The target was an HxlR family transcriptional regulator from Micromonospora.

Target sequence: MHWMSPDLVAGACPLSRTLDIIGGKWNAMIIRELLGGPRRFSQIRAGVGPISAKTLTERLRTLRDYDILDRTTAGEHVSYALTRRGQSLRPVLLELWRWGLADQESWGEDADQPGR

Starting minibinder sequence: SEIEEIEREIDRLQMRIDELKAEAERSGRNIGELLDIYSDLLAGVIITGDEEIAEALERFYERHGARMGRAIERVYEEDKELIERYLRALREAQ

Modelled complex:
Amino acid sequence: MHWMSPDLVAGACPLSRTLDIIGGKWNAMIIRELLGGPRRFSQIRAGVGPISAKTLTERLRTLRDYDILDRTTAGEHVSYALTRRGQSLRPVLLELWRWGLADQESWGEDADQPGR
Amino acid sequence: SEIEEIEREIDRLQMRIDELKAEAERSGRNIGELLDIYSDLLAGVIITGDEEIAEALERFYERHGARMGRAIERVYEEDKELIERYLRALREAQ
Repeated sequence: MHWMSPDLVAGACPLSRTLDIIGGKWNAMIIRELLGGPRRFSQIRAGVGPISAKTLTERLRTLRDYDILDRTTAGEHVSYALTRRGQSLRPVLLELWRWGLADQESWGEDADQPGR
Repeated sequence: SEIEEIEREIDRLQMRIDELKAEAERSGRNIGELLDIYSDLLAGVIITGDEEIAEALERFYERHGARMGRAIERVYEEDKELIERYLRALREAQ
């Protein structure tokens, strides 16, 4: 069996645990937005792209439940910031980004090349 | 469930806020930041279940509601009722 296989791990697979946090369409993008510091809900929406308010609300709740981010409050403002646990995902996200860039250059379509 | 129904209604009201922001931009009214803060507080209540944030939304509306325009008044009246029901439902689920 492959050493990364769930069958080789007495408990939960580490890869599956990571994917519970950063998997899906939006979670990694939200975490990326917060790597630069605290952001308000509306700022995260703008930075992530075409995400509905409902979906962003659900994902922020989930990421907070995972202790990846927490809210901060200053007067009338509510912001979200990564916890120390959330910040520890920075190198993981960087490697995902690097892989995606290399893949695009090797296998990707040329549709959006500037100065083609 | 009642929580899911309230969340759907809050999403509808967030969409209405998006529309009001677009309308203000078209008419040259500089209230987009106020509407963003309102949306942030509304979402914060749902994300955290924190009564302190609900109180902050009420204070924010009392201070700035007139400047955000009359259309926001109906949105706020619905949000206030929905938030009260939401927080009550969360307490009962514990």

All structures and outcomes here were predicted rather than measured, so real binding may differ.

## Candidate 1: I47F

The edit I47F, in the binder's second helix, made the modelled interaction much weaker. The isoleucine had nestled against target F41, T57, L60 and Y80, a largely hydrophobic patch well suited to a branched aliphatic side chain. With phenylalanine, the binder could not be placed reliably, perhaps because the rigid ring fitted that patch poorly. The starting sequence remained the working design.

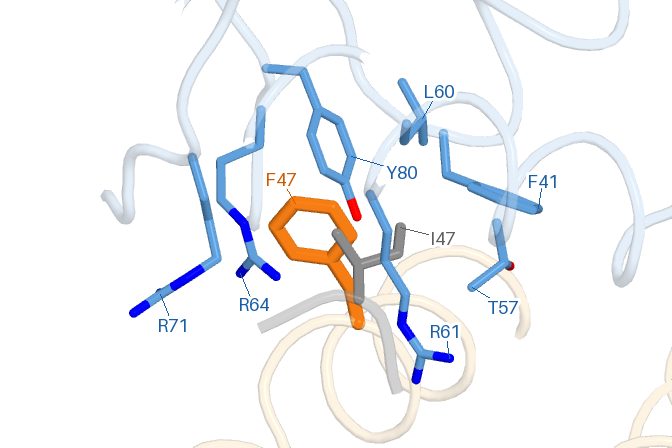
I47F, with the old side chain in gray, the new one in orange, and target F41, T57, L60, R61, R64, R71 and Y80 in blue. Only one of the repeated predictions is pictured each time, with dashes for its possible hydrogen bonds; the description keeps to bonds found in a majority of the models.

## Candidate 2: D18W and A43N

Combining D18W in helix 1 with A43N in helix 2 weakened the modelled interaction sharply, and neither was kept. Binder D18 had formed a salt bridge with target R45, while binder A43 had rested against target F41. No dependable binding arrangement emerged for the variant. Either losing the charge pair or putting an amide against the aromatic ring could have been responsible.

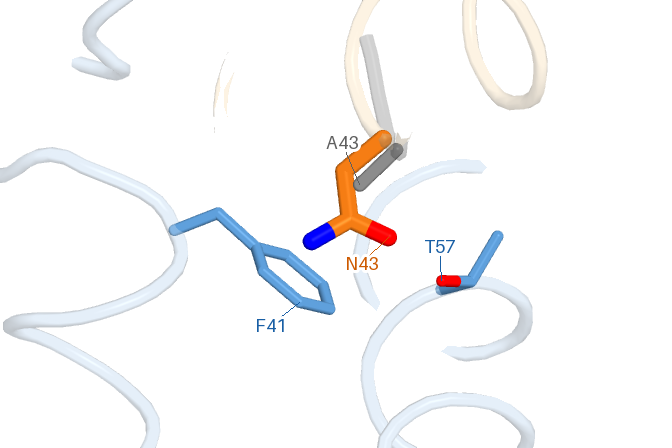
A43N beside target F41 and T57, with the variant laid onto the earlier design's pose.

## Candidate 3: I53T

With I53T, in helix 3, the modelled interaction got weaker, so isoleucine stayed. It had lain against target R71 and V78, and the threonine variant's position on the target was uncertain. Threonine is also branched, but it is smaller and polar, and probably offered too little hydrophobic surface to the valine and the aliphatic part of the arginine.

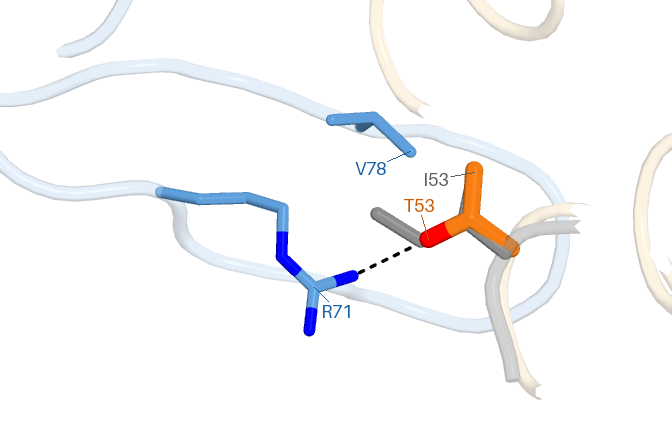
I53T next to target R71 and V78.

## Candidate 4: I46V

Trimming a helix 2 side chain with I46V strengthened the modelled interaction, and the edit entered the working design. Valine preserved the contact with target T57, although the hydrogen bond from this position's backbone to target R61 disappeared, as did that between binder D11 and the backbone of target K54. The smaller residue may have fitted more comfortably, but the contacts alone did not explain the gain.

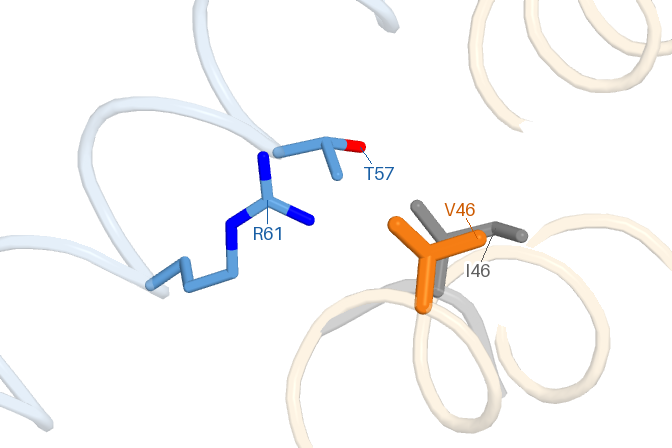
I46V alongside target T57 and R61.

## Candidate 5: I47P

The modelled interaction became far weaker with I47P, which was discarded. Where isoleucine had engaged target F41, T57, L60 and Y80, the proline variant had no convincing placement. Proline lacks the backbone amide hydrogen that a helix uses, so it may have distorted helix 2 as well as covering less of the patch.

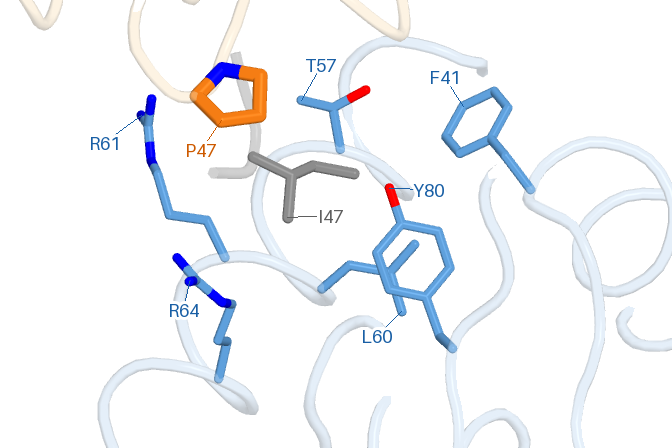
I47P superimposed on the earlier design's pose, among target F41, T57, L60, R61, R64 and Y80.

## Candidate 6: D40T

D40T, in helix 2, left the modelled interaction much weaker and was dropped. The aspartate had paired with target R40, touched target F41, and hydrogen-bonded to both the backbone and side chain of target S42. Without it, the predicted complex was unreliable. A neutral, branched threonine presumably could not replace a carboxylate that supplied both charge and well-placed hydrogen bond acceptors.

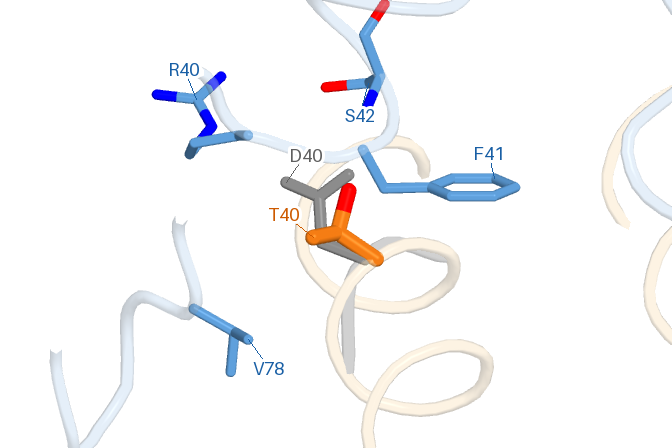
D40T overlaid on the earlier design's pose, near target R40, F41, S42 and V78.

## Candidate 7: D79T

In helix 4, D79T gave a stronger modelled interaction and joined I46V in the working design. Neither aspartate nor threonine made a persistent contact with the target. Elsewhere, binder F60 came to rest against target E76. The effect was probably indirect, and that new contact was not necessarily its cause.

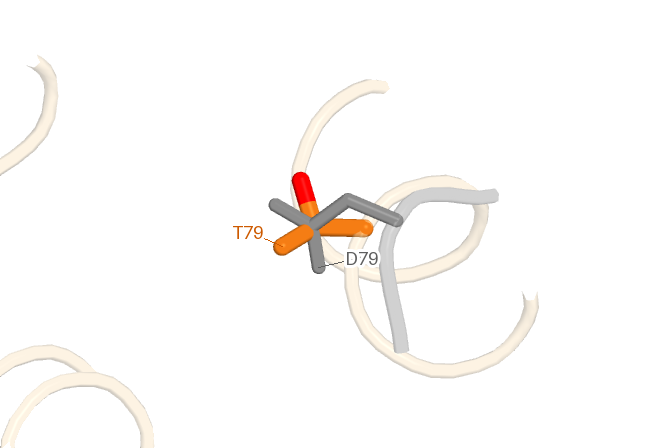
D79T, with no target residue close enough to draw.

## Candidate 8: L20I

The helix 1 edit L20I left the modelled interaction essentially unchanged and was not carried forward. The position had no consistent partner on the target before or after. Exchanging hydrophobic residues of equal size there apparently mattered little.

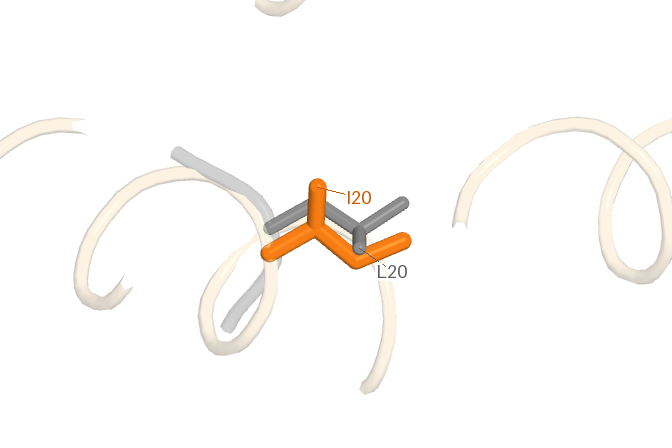
L20I, at a site with no target residue near enough to show.

## Candidate 9: E7D

Shortening an acidic side chain in helix 1 with E7D weakened the modelled interaction, and glutamate was retained. The salt bridge to target R61 survived, and the hydrogen bonds from binder D11 to the target K54 backbone and from the binder V46 backbone to target R61 returned. However, binder D40 lost its contact with target F41, and binder F60 left target E76. Reaching the arginine with a shorter acid may have shifted the binder at the expense of packing.

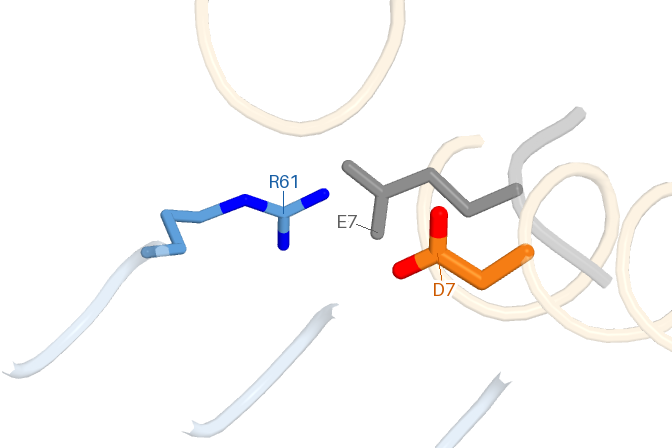
E7D facing target R61.

## Candidate 10: L41R

A far weaker modelled interaction followed L41R in helix 2, so leucine stayed. It had only grazed target E76 and V78. Arginine formed a hydrogen bond to the backbone of target E76, while binder F60 lost contact with that residue. The new bond evidently did not compensate, possibly because leucine supported the binder's own packing in a way a long, charged residue could not.

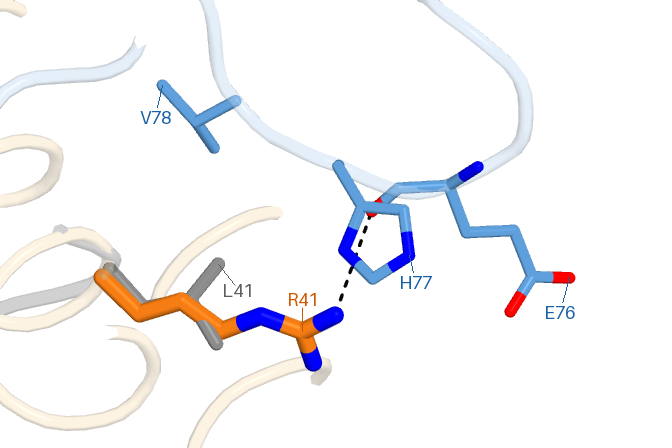
L41R near target E76, H77 and V78.

## Candidate 11: T48L

T48L, at the end of helix 2, made no appreciable difference to the modelled interaction and was not adopted. Leucine leaned on target R64 and R71 just as threonine had, suggesting that the hydroxyl was dispensable. Binder D11 gained a salt bridge with target K54, while binder F60 came away from target E76.

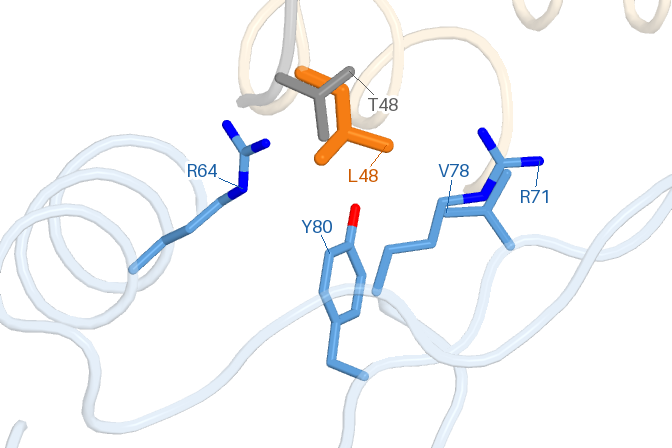
T48L with target R64, R71, V78 and Y80.

## Candidate 12: V46R

Introducing V46R made the modelled interaction much weaker, and the working design kept valine. Arginine still touched target T57 and added a backbone hydrogen bond to target R61, but it also brought its positive charge close to that residue. Binder I47 lost contact with target F41, and a salt bridge between binder E52 and target R71 broke. Repulsion and extra bulk were plausible causes, consistent with valine having done better than isoleucine.

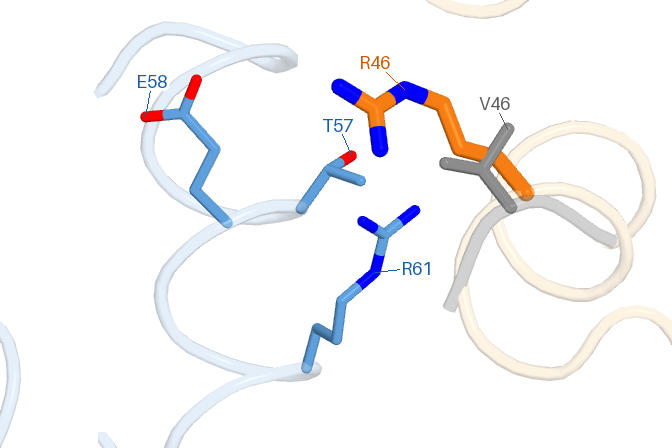
V46R beside target T57, E58 and R61.

## Candidate 13: D36K and D40I

Together, the helix 2 edits D36K and D40I greatly weakened the modelled interaction, and both were discarded. Binder D36 had sat against target S42, next to the network binder D40 made with target R40, F41 and S42. The variant could not be positioned with any certainty. Given the result of D40T, losing that carboxylate might have been enough, although the lysine's share could not be separated out.

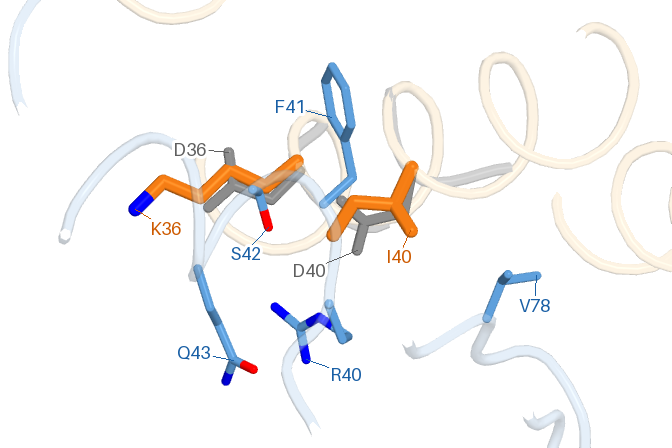
D36K and D40I laid onto the earlier design's pose, with target R40, F41, S42, Q43 and V78.

## Candidate 14: A43L

With A43L, the modelled interaction weakened markedly, so alanine remained. Leucine still met target F41, and the binder V46 backbone regained its hydrogen bond to target R61, but binder Q14 lost touch with target A53. There was probably little room beside the aromatic ring, and a larger residue may have nudged the binder out of position. The earlier candidate containing A43N fitted this reading without proving it.

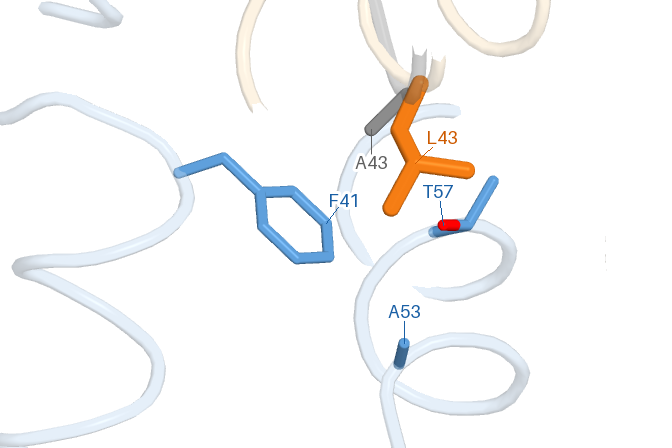
A43L near target F41, A53 and T57.

## Candidate 15: D18A

D18A produced a much weaker modelled interaction and was set aside. The salt bridge to target R45 vanished, and alanine found no lasting contact in its place. A recovered hydrogen bond between binder D11 and the target K54 backbone did not make up for it. This single edit pointed to the charge pair as important, which the combined candidate containing D18W could only suggest.

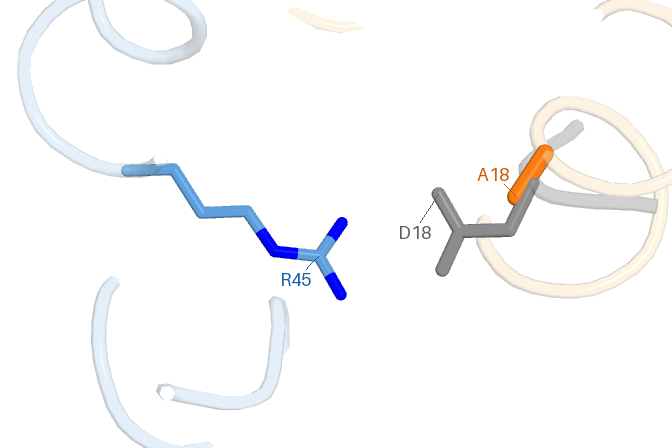
D18A opposite target R45.

## Candidate 16: I47F

Tried on the working design carrying I46V and D79T, I47F again made the modelled interaction far weaker and was rejected. This time the ring could be located. It kept target L60 and Y80 and reached target R64, L69, D70 and R71, while its backbone hydrogen-bonded to R64, but it no longer touched target F41 or T57. Binder I37 and T48 also came off target H77 and R64, respectively, and binder E52 lost its salt bridge to target R71. The ring seemed to fit only by disturbing its surroundings.

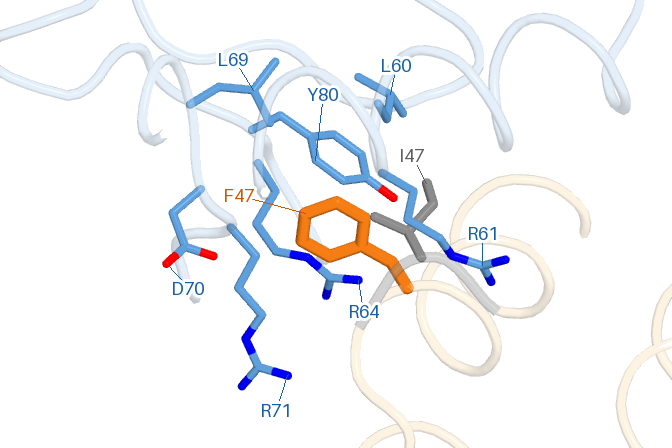
I47F among target L60, R61, R64, L69, D70, R71 and Y80.

## Candidate 17: E33Y

The modelled interaction got weaker with E33Y in helix 2, and the edit was dropped. Glutamate had made a salt bridge with target R40, whereas tyrosine held no regular contact. Removing a negative charge near that arginine was the likely cost, though it was milder than the cost of replacing binder D40.

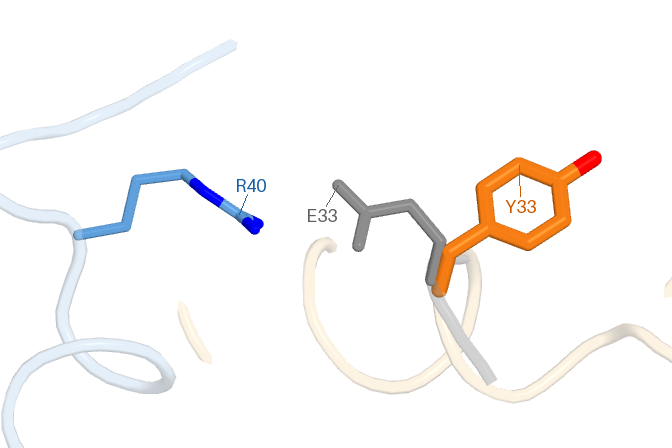
E33Y near target R40.

## Candidate 18: R67E and I72L

Pairing R67E in helix 3 with I72L in helix 4 made the modelled interaction stronger, and both entered the working design. Neither position engaged the target consistently, before or after. The binder V46 backbone recovered its hydrogen bond to target R61, and binder F60 left target E76, but both changes had also appeared in weaker candidates and did not explain the gain. A more negative binder may have suited this arginine-rich site, or internal packing may have improved. Neither edit could be credited alone.

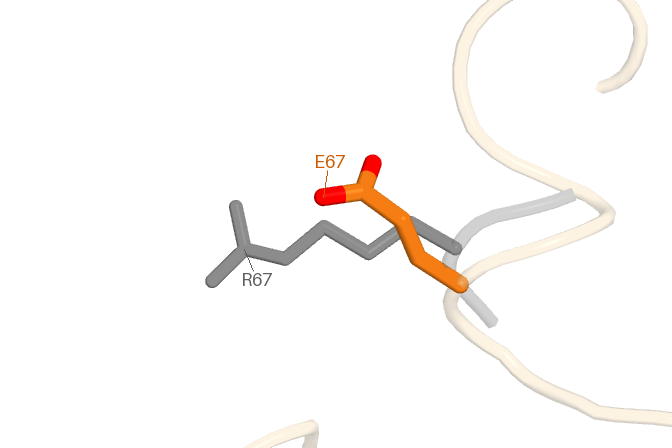
R67E, with no target residue within drawing distance.

## Candidate 19: I47M

I47M weakened the modelled interaction severely, leaving the working design as it was. The isoleucine's contacts with target F41, T57, L60 and Y80 gave way to an ill-defined complex. Methionine is hydrophobic and similar in size, but unbranched and more flexible. Taken with phenylalanine and proline, it suggested that the patch needed isoleucine's particular shape as well as its hydrophobicity.

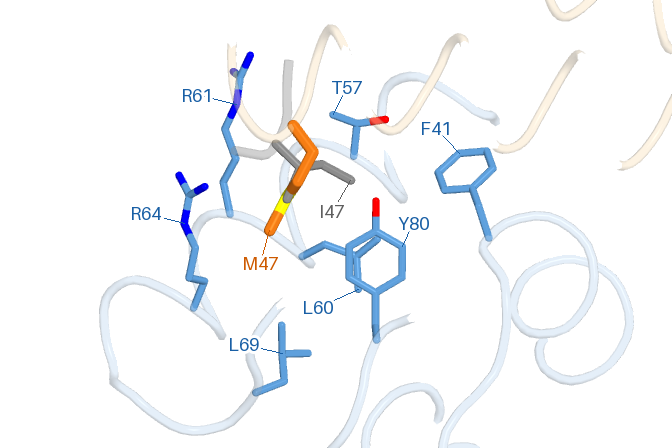
I47M amid target F41, T57, L60, R61, R64, L69 and Y80.

## The final design

The best design was candidate 18, carrying I46V, R67E, I72L and D79T. Its modelled interaction was much stronger than that of the starting design, and its interface was predicted with confidence.

Final sequence: SEIEEIEREIDRLQMRIDELKAEAERSGRNIGELLDIYSDLLAGVVITGDEEIAEALERFYERHGAEMGRALERVYEETKELIERYLRALREAQ

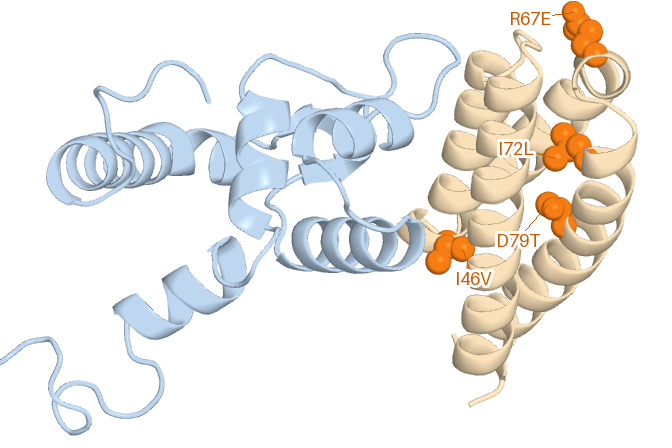
The whole final complex, with the target in pale blue, the binder in pale orange, and side chains that differ from the start as orange spheres.

## What the target wants from a binder

The predictions favored a closely fitted helix 2, with isoleucine at binder position 47 against target F41, T57, L60 and Y80, a small alanine at 43 against target F41, and a compact valine at 46 against target T57. They also preferred leucine to arginine at binder position 41 and isoleucine to threonine at 53, while 48 accepted either threonine or leucine.

Around that core, they favored acids facing the target's arginines, above all binder D40 at target R40 and S42, and binder D18 at target R45. At binder position 7, the longer glutamate suited target R61 better than aspartate. Glutamate was also preferred to tyrosine at 33, although its salt bridge was not evident in the final complex. Binder D50 and E52 paired with target R71, and binder Y86 hydrogen-bonded to target R61, but these positions were never varied.

The predictions argued against reshaping binder position 47, enlarging 43, removing the central acids, or putting positive charge beside target R61. Gains in modelled strength came from a small trim at binder position 46 and from edits outside the contact surface that left this core intact.